# Designing a minibinder against NlpE

Our target was NlpE from Pseudoxanthomonas, a putative lipoprotein involved in copper resistance.

The target sequence, possibly a single domain: MRIIVTAMSFLLSLVGCQDKPSVTSVVRSEANGVELIHSRSVIRAGEGLFRCRASATGKCHYLIVATDECRAGESCPPRKLQAFVLDVGGESRIDNLPRGVRTCVDREREPDAATCLD

Our starting binder, 63 residues long: GKRLPGLKIRRNNTTYYFYKDENAKELFEKALAKYKAEKAAAKAKGKDKDFEVEEEEIEEEDD

The two are predicted to dock like this:
Amino acid sequence: MRIIVTAMSFLLSLVGCQDKPSVTSVVRSEANGVELIHSRSVIRAGEGLFRCRASATGKCHYLIVATDECRAGESCPPRKLQAFVLDVGGESRIDNLPRGVRTCVDREREPDAATCLD
Amino acid sequence: GKRLPGLKIRRNNTTYYFYKDENAKELFEKALAKYKAEKAAAKAKGKDKDFEVEEEEIEEEDD
């Protein structure tokens, strides 16, 4: 039945488009009740939205790295994809990210890639 | 706000929170298993006191 085959192809296309997960990450650091940094990021389907909500220096320094399929803690160092800076209240959209990126943020300088989390 | 299952990860003096949404259940489960394995590896090396992984309900933040 040609109609059934067409419907199956259409359904497969829909499934391929709809189930892209998003992960929200919030980084907060405080000392003595004082907020040192507050950053929110959302990663979905090859794009990331980053927002610097608070920083004791007025800036959030971001690093995005690729994590290839390697065992944790061993032979596969993270690969730097992009580094950028936002002022407090700023946001940035990063496109064309591969799967399996890790991100990290620091209030003072570009983060060490080893500190990035998924 | 809405409370969601999440991960609280402390590495050195910095605390990170991941929130799970309904579209990220598989990634959340994989991340939890991954960070628990990293914690176990750090414990075997005697370096685990600066690395904590906790699953907890976390209040969702608005954009």

The site centered on the target's strand from V23 to E30, together with loop residues D19 to S22, L117 and D118, and arginines R40, R51, R53 and R102. The binder laid its second strand alongside that target strand, with its helix and acidic tail reaching the surroundings.

Every structure and binding verdict here was computed, and none was measured. Each round mutated the working design, the best binder so far.

## 1. R11W and T15L

Introducing R11W and T15L decreased predicted affinity. Binder R11, on the first strand, had only grazed target A114, T115 and L117, while T15, on the second, had paired backbones with target R28. The variant could not be placed reliably, so its contacts offered no explanation.

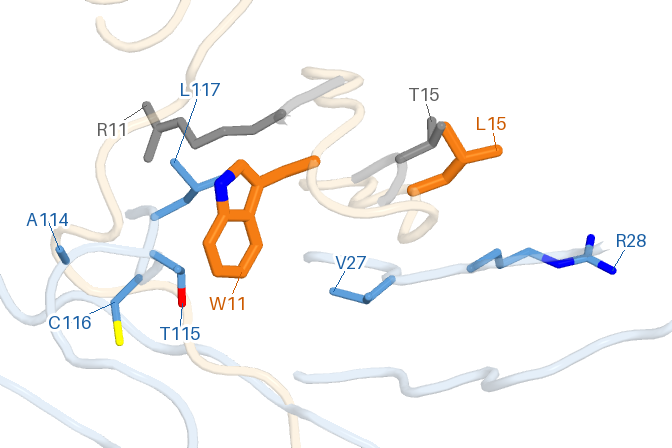
R11W and T15L, overlaid on the earlier pose near target R28 and L117, with old side chains gray, new ones orange and target residues blue. In every panel, a dashed line is a polar contact in that particular model; the description keeps to bonds found in a majority of the models.

## 2. I9L, T15V and E38K

The predicted effect of I9L, T15V and E38K was weaker binding, and no dependable pose emerged. Binder I9 had rested against target L117, and the helix's E38 had formed a salt bridge with target R102. Lysine there plausibly turned attraction into repulsion.

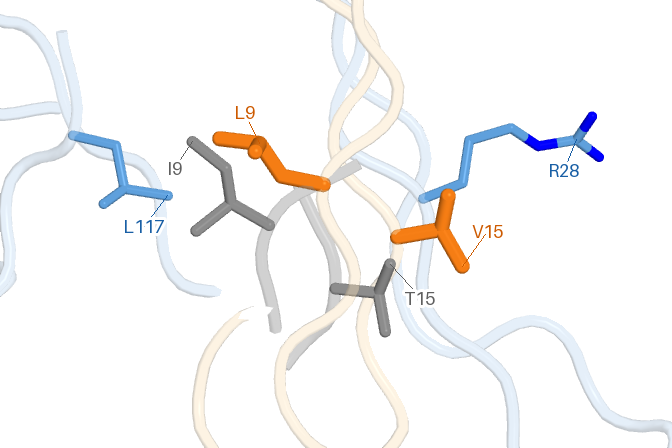
I9L and T15V with target R28 and L117.

## 3. T15W, F18Q and K34R

When we put in T15W, F18Q and K34R, predicted affinity rose. Binder W15 kept the backbone pairing with target R28. Q18 gave up phenylalanine's packing against target L117 but hydrogen-bonded to S25 and the D118 backbone. On the helix, R34 retained the salt bridge to target D118 and added packing against it and R102, despite the latter's like charge.

Better polar pairing may have helped, though no mutation was tested alone. All three entered the working design.

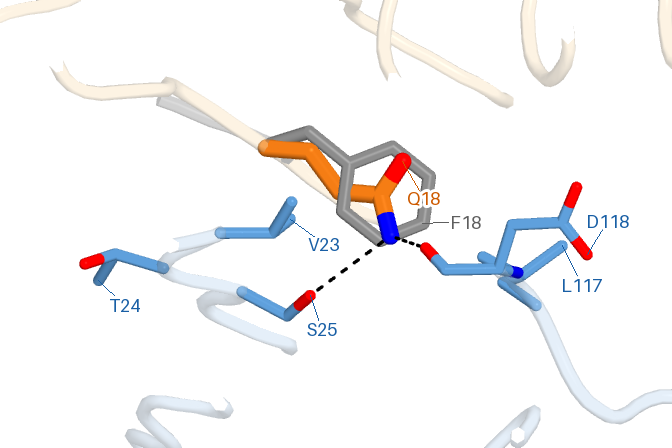
F18Q with target S25, L117 and D118.

## 4. K20I and R34P

With K20I and R34P, the computed verdict was severe impairment, with no trustworthy pose. Binder K20 had merely brushed target S22. Proline at 34 removed the charge that paired with target D118 and probably disturbed the helix.

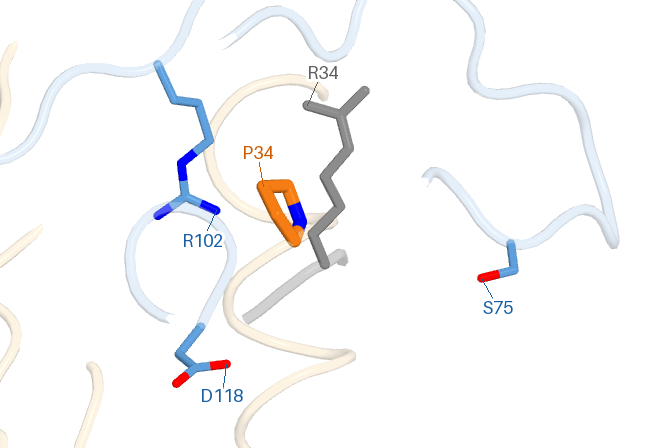
R34P with target R102 and D118.

## 5. R11F and N23Q

Consider R11F and N23Q, which greatly worsened predicted binding and left the pose uncertain. Binder R11 had by now hydrogen-bonded to the target's T115 backbone, something a phenylalanine side chain cannot do. The binder's loop residue N23 had only skimmed target D19 to P21.

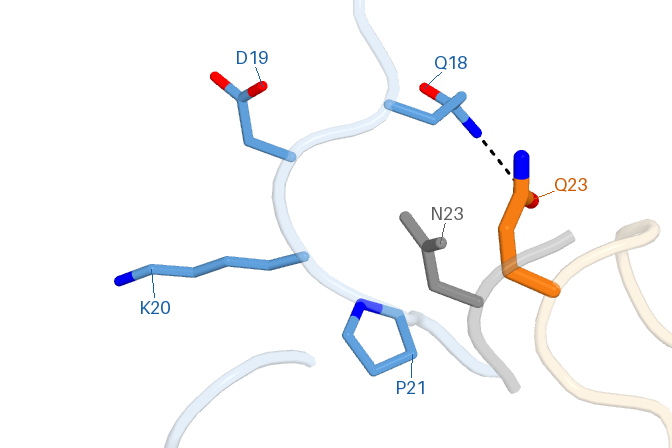
N23Q with target D19, K20 and P21.

## 6. N23K and R34E

As a result of N23K and R34E, much predicted affinity was lost. Glutamate at binder position 34 might have suited target R102, but it would also have repelled D118, the arginine's salt-bridge partner. Without a credible pose, that remained an inference.

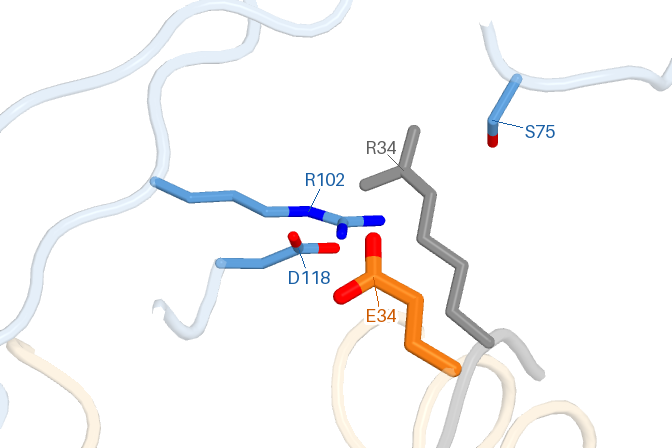
R34E, overlaid on the earlier pose, with target R102 and D118.

## 7. R34V, E61Q and D63E

Introducing R34V, E61Q and D63E sharply decreased predicted affinity, and the binder found no convincing placement. Its R34, E61 and D63 had formed salt bridges with target D118, R53 and R51, respectively. Neutralizing the first two and lengthening the third may have undone that charge matching.

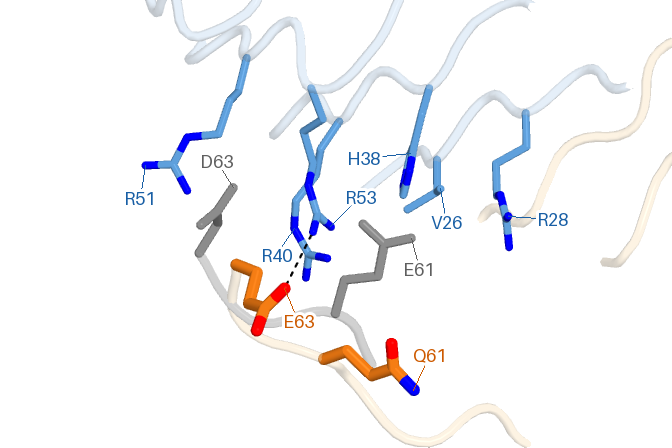
E61Q and D63E with target R40, R51 and R53.

## 8. A24S and E61Q

The expected effect of A24S and E61Q was far weaker binding, again with an unresolved pose. The binder's loop residue A24 had nestled against target P21, and E61 had engaged target V26, H38 and R53. Serine made a nonpolar contact more polar, while glutamine surrendered the salt bridge; either could have mattered.

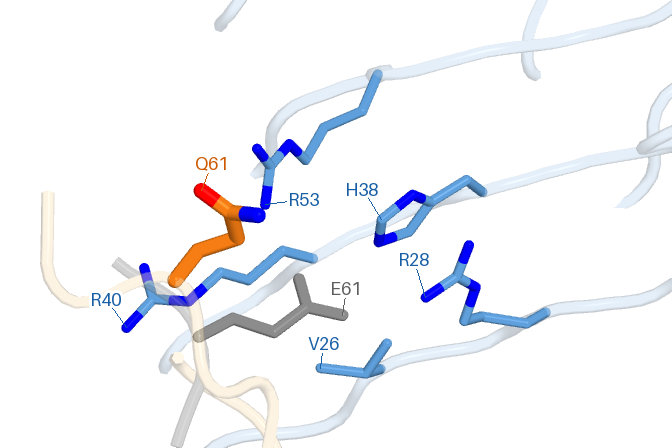
E61Q, overlaid on the earlier pose, with target V26, H38 and R53.

## 9. I9K, K20E and Y35L

When we put in I9K, K20E and Y35L, predicted affinity fell steeply and no reliable complex emerged. Binder I9 and K20 had been marginal contacts, but the helix's Y35 had leaned on target L117 and hydrogen-bonded to the D118 backbone. Leucine lacked the hydroxyl for such a bond.

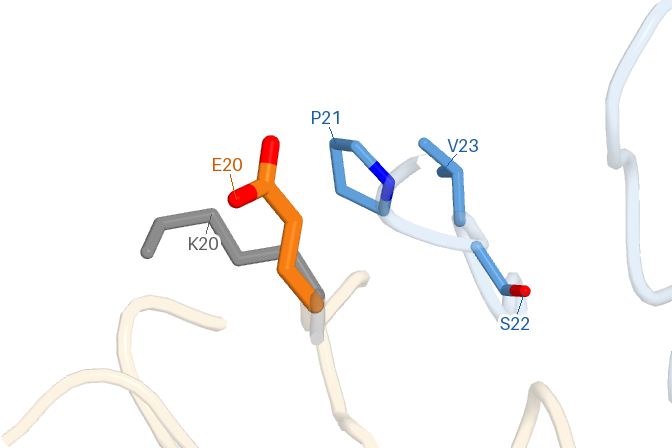
K20E with target P21, S22 and V23.

## 10. R11I, L27D and A31R

With R11I, L27D and A31R, the computed verdict was impairment. Binder I11 traded arginine's hydrogen bond to target T115 for packing against L117. On the helix, D27 still touched target P21, and R31 reached V23 as well as D118.

Binder D21, however, lost its backbone pairing with target S22. That loss, or a charge against the nonpolar proline, may have outweighed the added packing.

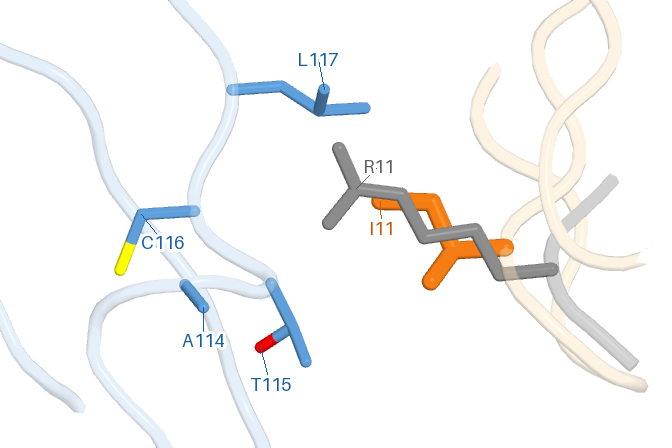
R11I with target T115 and L117.

## 11. Y19R and Y35N

Consider Y19R and Y35N, which badly worsened predicted binding and left the placement in doubt. Binder Y19 had paired backbones with target T24 and packed against it, while Y35 had met target L117 and D118. Losing both rings presumably removed useful packing surface.

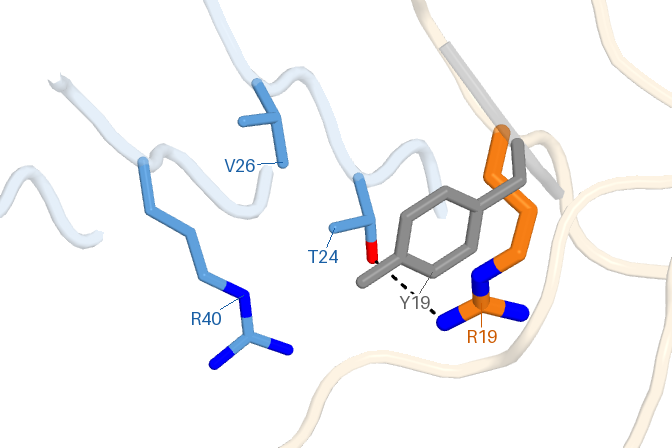
Y19R with target T24, V26 and R40.

## 12. R11I and D21L

As a result of R11I and D21L, predicted affinity dropped heavily, with no secure pose. Binder D21, just past the pairing strand, had held target S22 through backbone and side-chain hydrogen bonds. Neither replacement had a polar side chain to offer target S22 or T115.

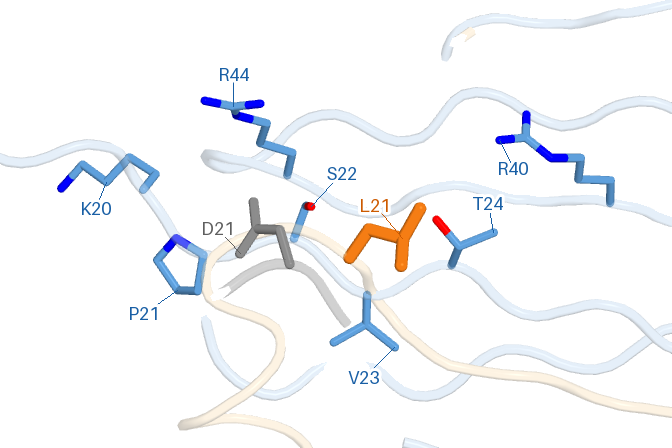
D21L, overlaid on the earlier pose, with target P21, S22 and V23.

## 13. Y19F and R34V

Introducing Y19F and R34V greatly decreased predicted affinity and left the pose unsettled. Phenylalanine preserved the ring that had met target T24, while valine removed the charge facing target D118. I suspected the valine, but the tyrosine's hydroxyl could not be ruled out.

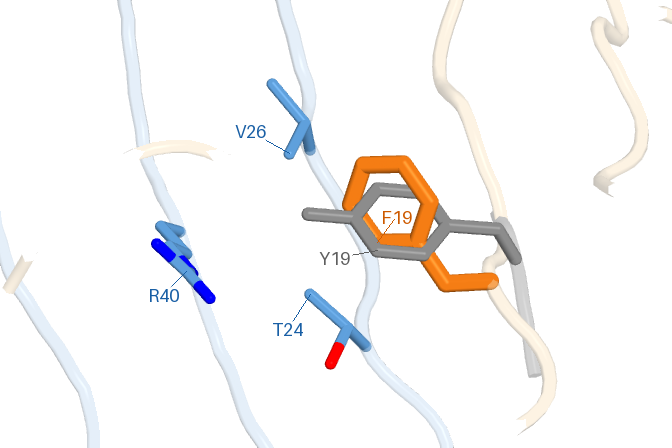
Y19F with target T24, V26 and R40.

## 14. Y16L and K20Y

The predicted effect of Y16L and K20Y was much stronger binding. Both sat on the pairing strand. Binder L16 touched target D118, whereas tyrosine had contacted V27 and L117. Binder Y20 packed against target V23, giving a formerly marginal position a nonpolar partner.

Meanwhile, binder R11 moved from target T115 to L117 and the D118 backbone, which Q18 released, and binder D63 gained a salt bridge with target R40. Perhaps the smaller leucine made room for R11. Both mutations were carried forward.

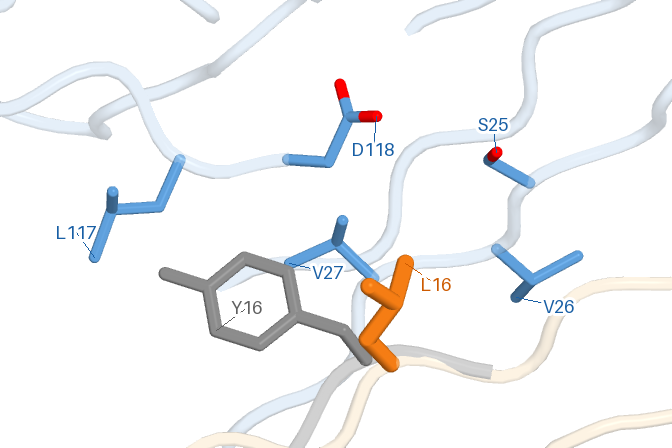
Y16L with target V27, L117 and D118.

## 15. R11L, N23L and D63E

When we put in R11L, N23L and D63E, predicted affinity plunged. Binder L11 made no lasting contact, forfeiting arginine's hold on target L117 and D118. L23 touched target D19 and P21 just as asparagine had. E63 exchanged salt bridges with target R40, R51 and R53 for a backbone hydrogen bond to R51, suggesting that the acid's length mattered along with its charge.

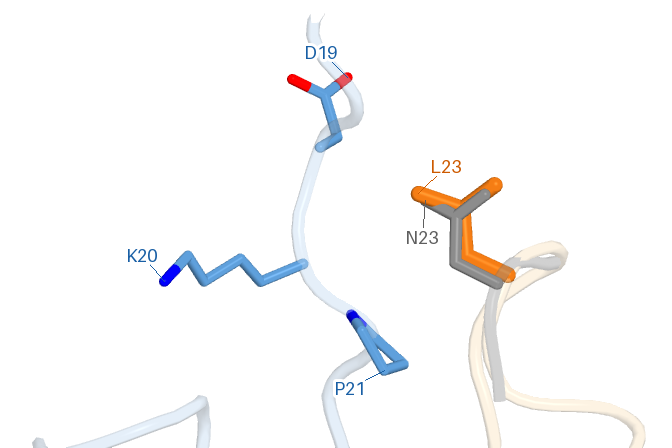
N23L with target D19, K20 and P21.

## 16. T14P and E61A

With T14P and E61A, the computed verdict was severe impairment. Binder P14 added packing against target V27 to threonine's contact with S29, and A61 kept the backbone hydrogen bond to target R40.

Elsewhere, binder N13 lost its hydrogen bond to target S29, R11 its bond to D118, and D63 its salt bridge to R51. Proline may have distorted the strand, and alanine left the tail less acidic.

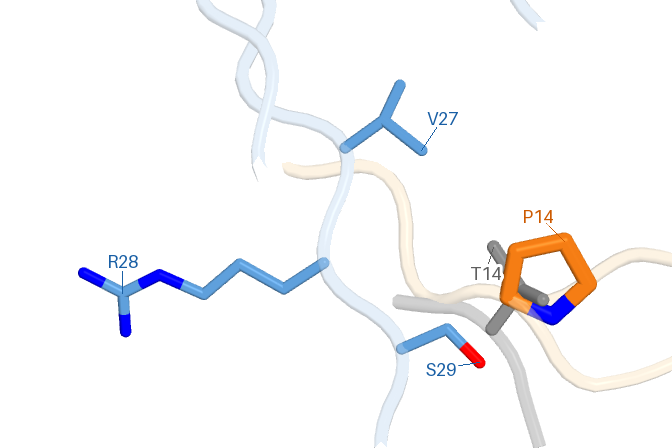
T14P with target V27, R28 and S29.

## 17. L16N and Y17T

Consider L16N and Y17T, which improved predicted binding. Binder N16 left target D118, packed against V27 and hydrogen-bonded to S25, as binder Q18 lost its own bond there. T17 kept the backbone pairing with target V26 but shed tyrosine's packing against V26 and R28.

Threonine's preference for strands may have helped, though the contacts did not fully explain the gain. Both mutations were kept.

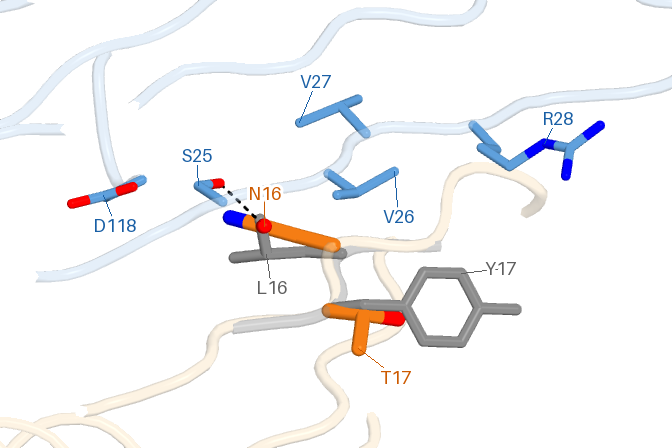
L16N and Y17T with target S25, V26, V27 and R28.

## What this target wants

The design from round 17 was the best overall, with a confidently modelled interface and far better predicted binding than the start. It carried T15W, Y16N, Y17T, F18Q, K20Y and K34R.

Its sequence: GKRLPGLKIRRNNTWNTQYYDENAKELFEKALARYKAEKAAAKAKGKDKDFEVEEEEIEEEDD

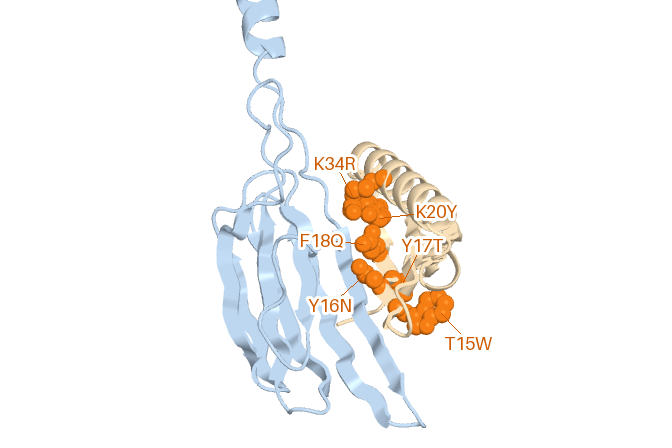
The final complex, with the target pale blue, the binder pale orange and side chains changed from the start as orange spheres.

The predictions favored a continuous pairing strand, with binder positions 15, 17, 19 and 21 bonded to the backbones of target R28, V26, T24 and S22. Along it, they favored a small polar residue at 16 for target S25, tyrosines at 19 and 20 for target T24 and V23, and aspartate at 21. Binder A24 and L27 gave target P21 nonpolar company.

On the flanks, they favored binder R11, R34 and Y35 around target L117, D118 and R102, and an acidic tail, E61 and D63, facing target R40, R51 and R53.

They disfavored variants with hydrophobic residues at binder position 11, proline at 14, a nonbasic residue at 34, no tyrosine at 35, a neutral residue at 61 or a longer acid at 63. Because mutations always arrived together, each of these preferences remained an inference.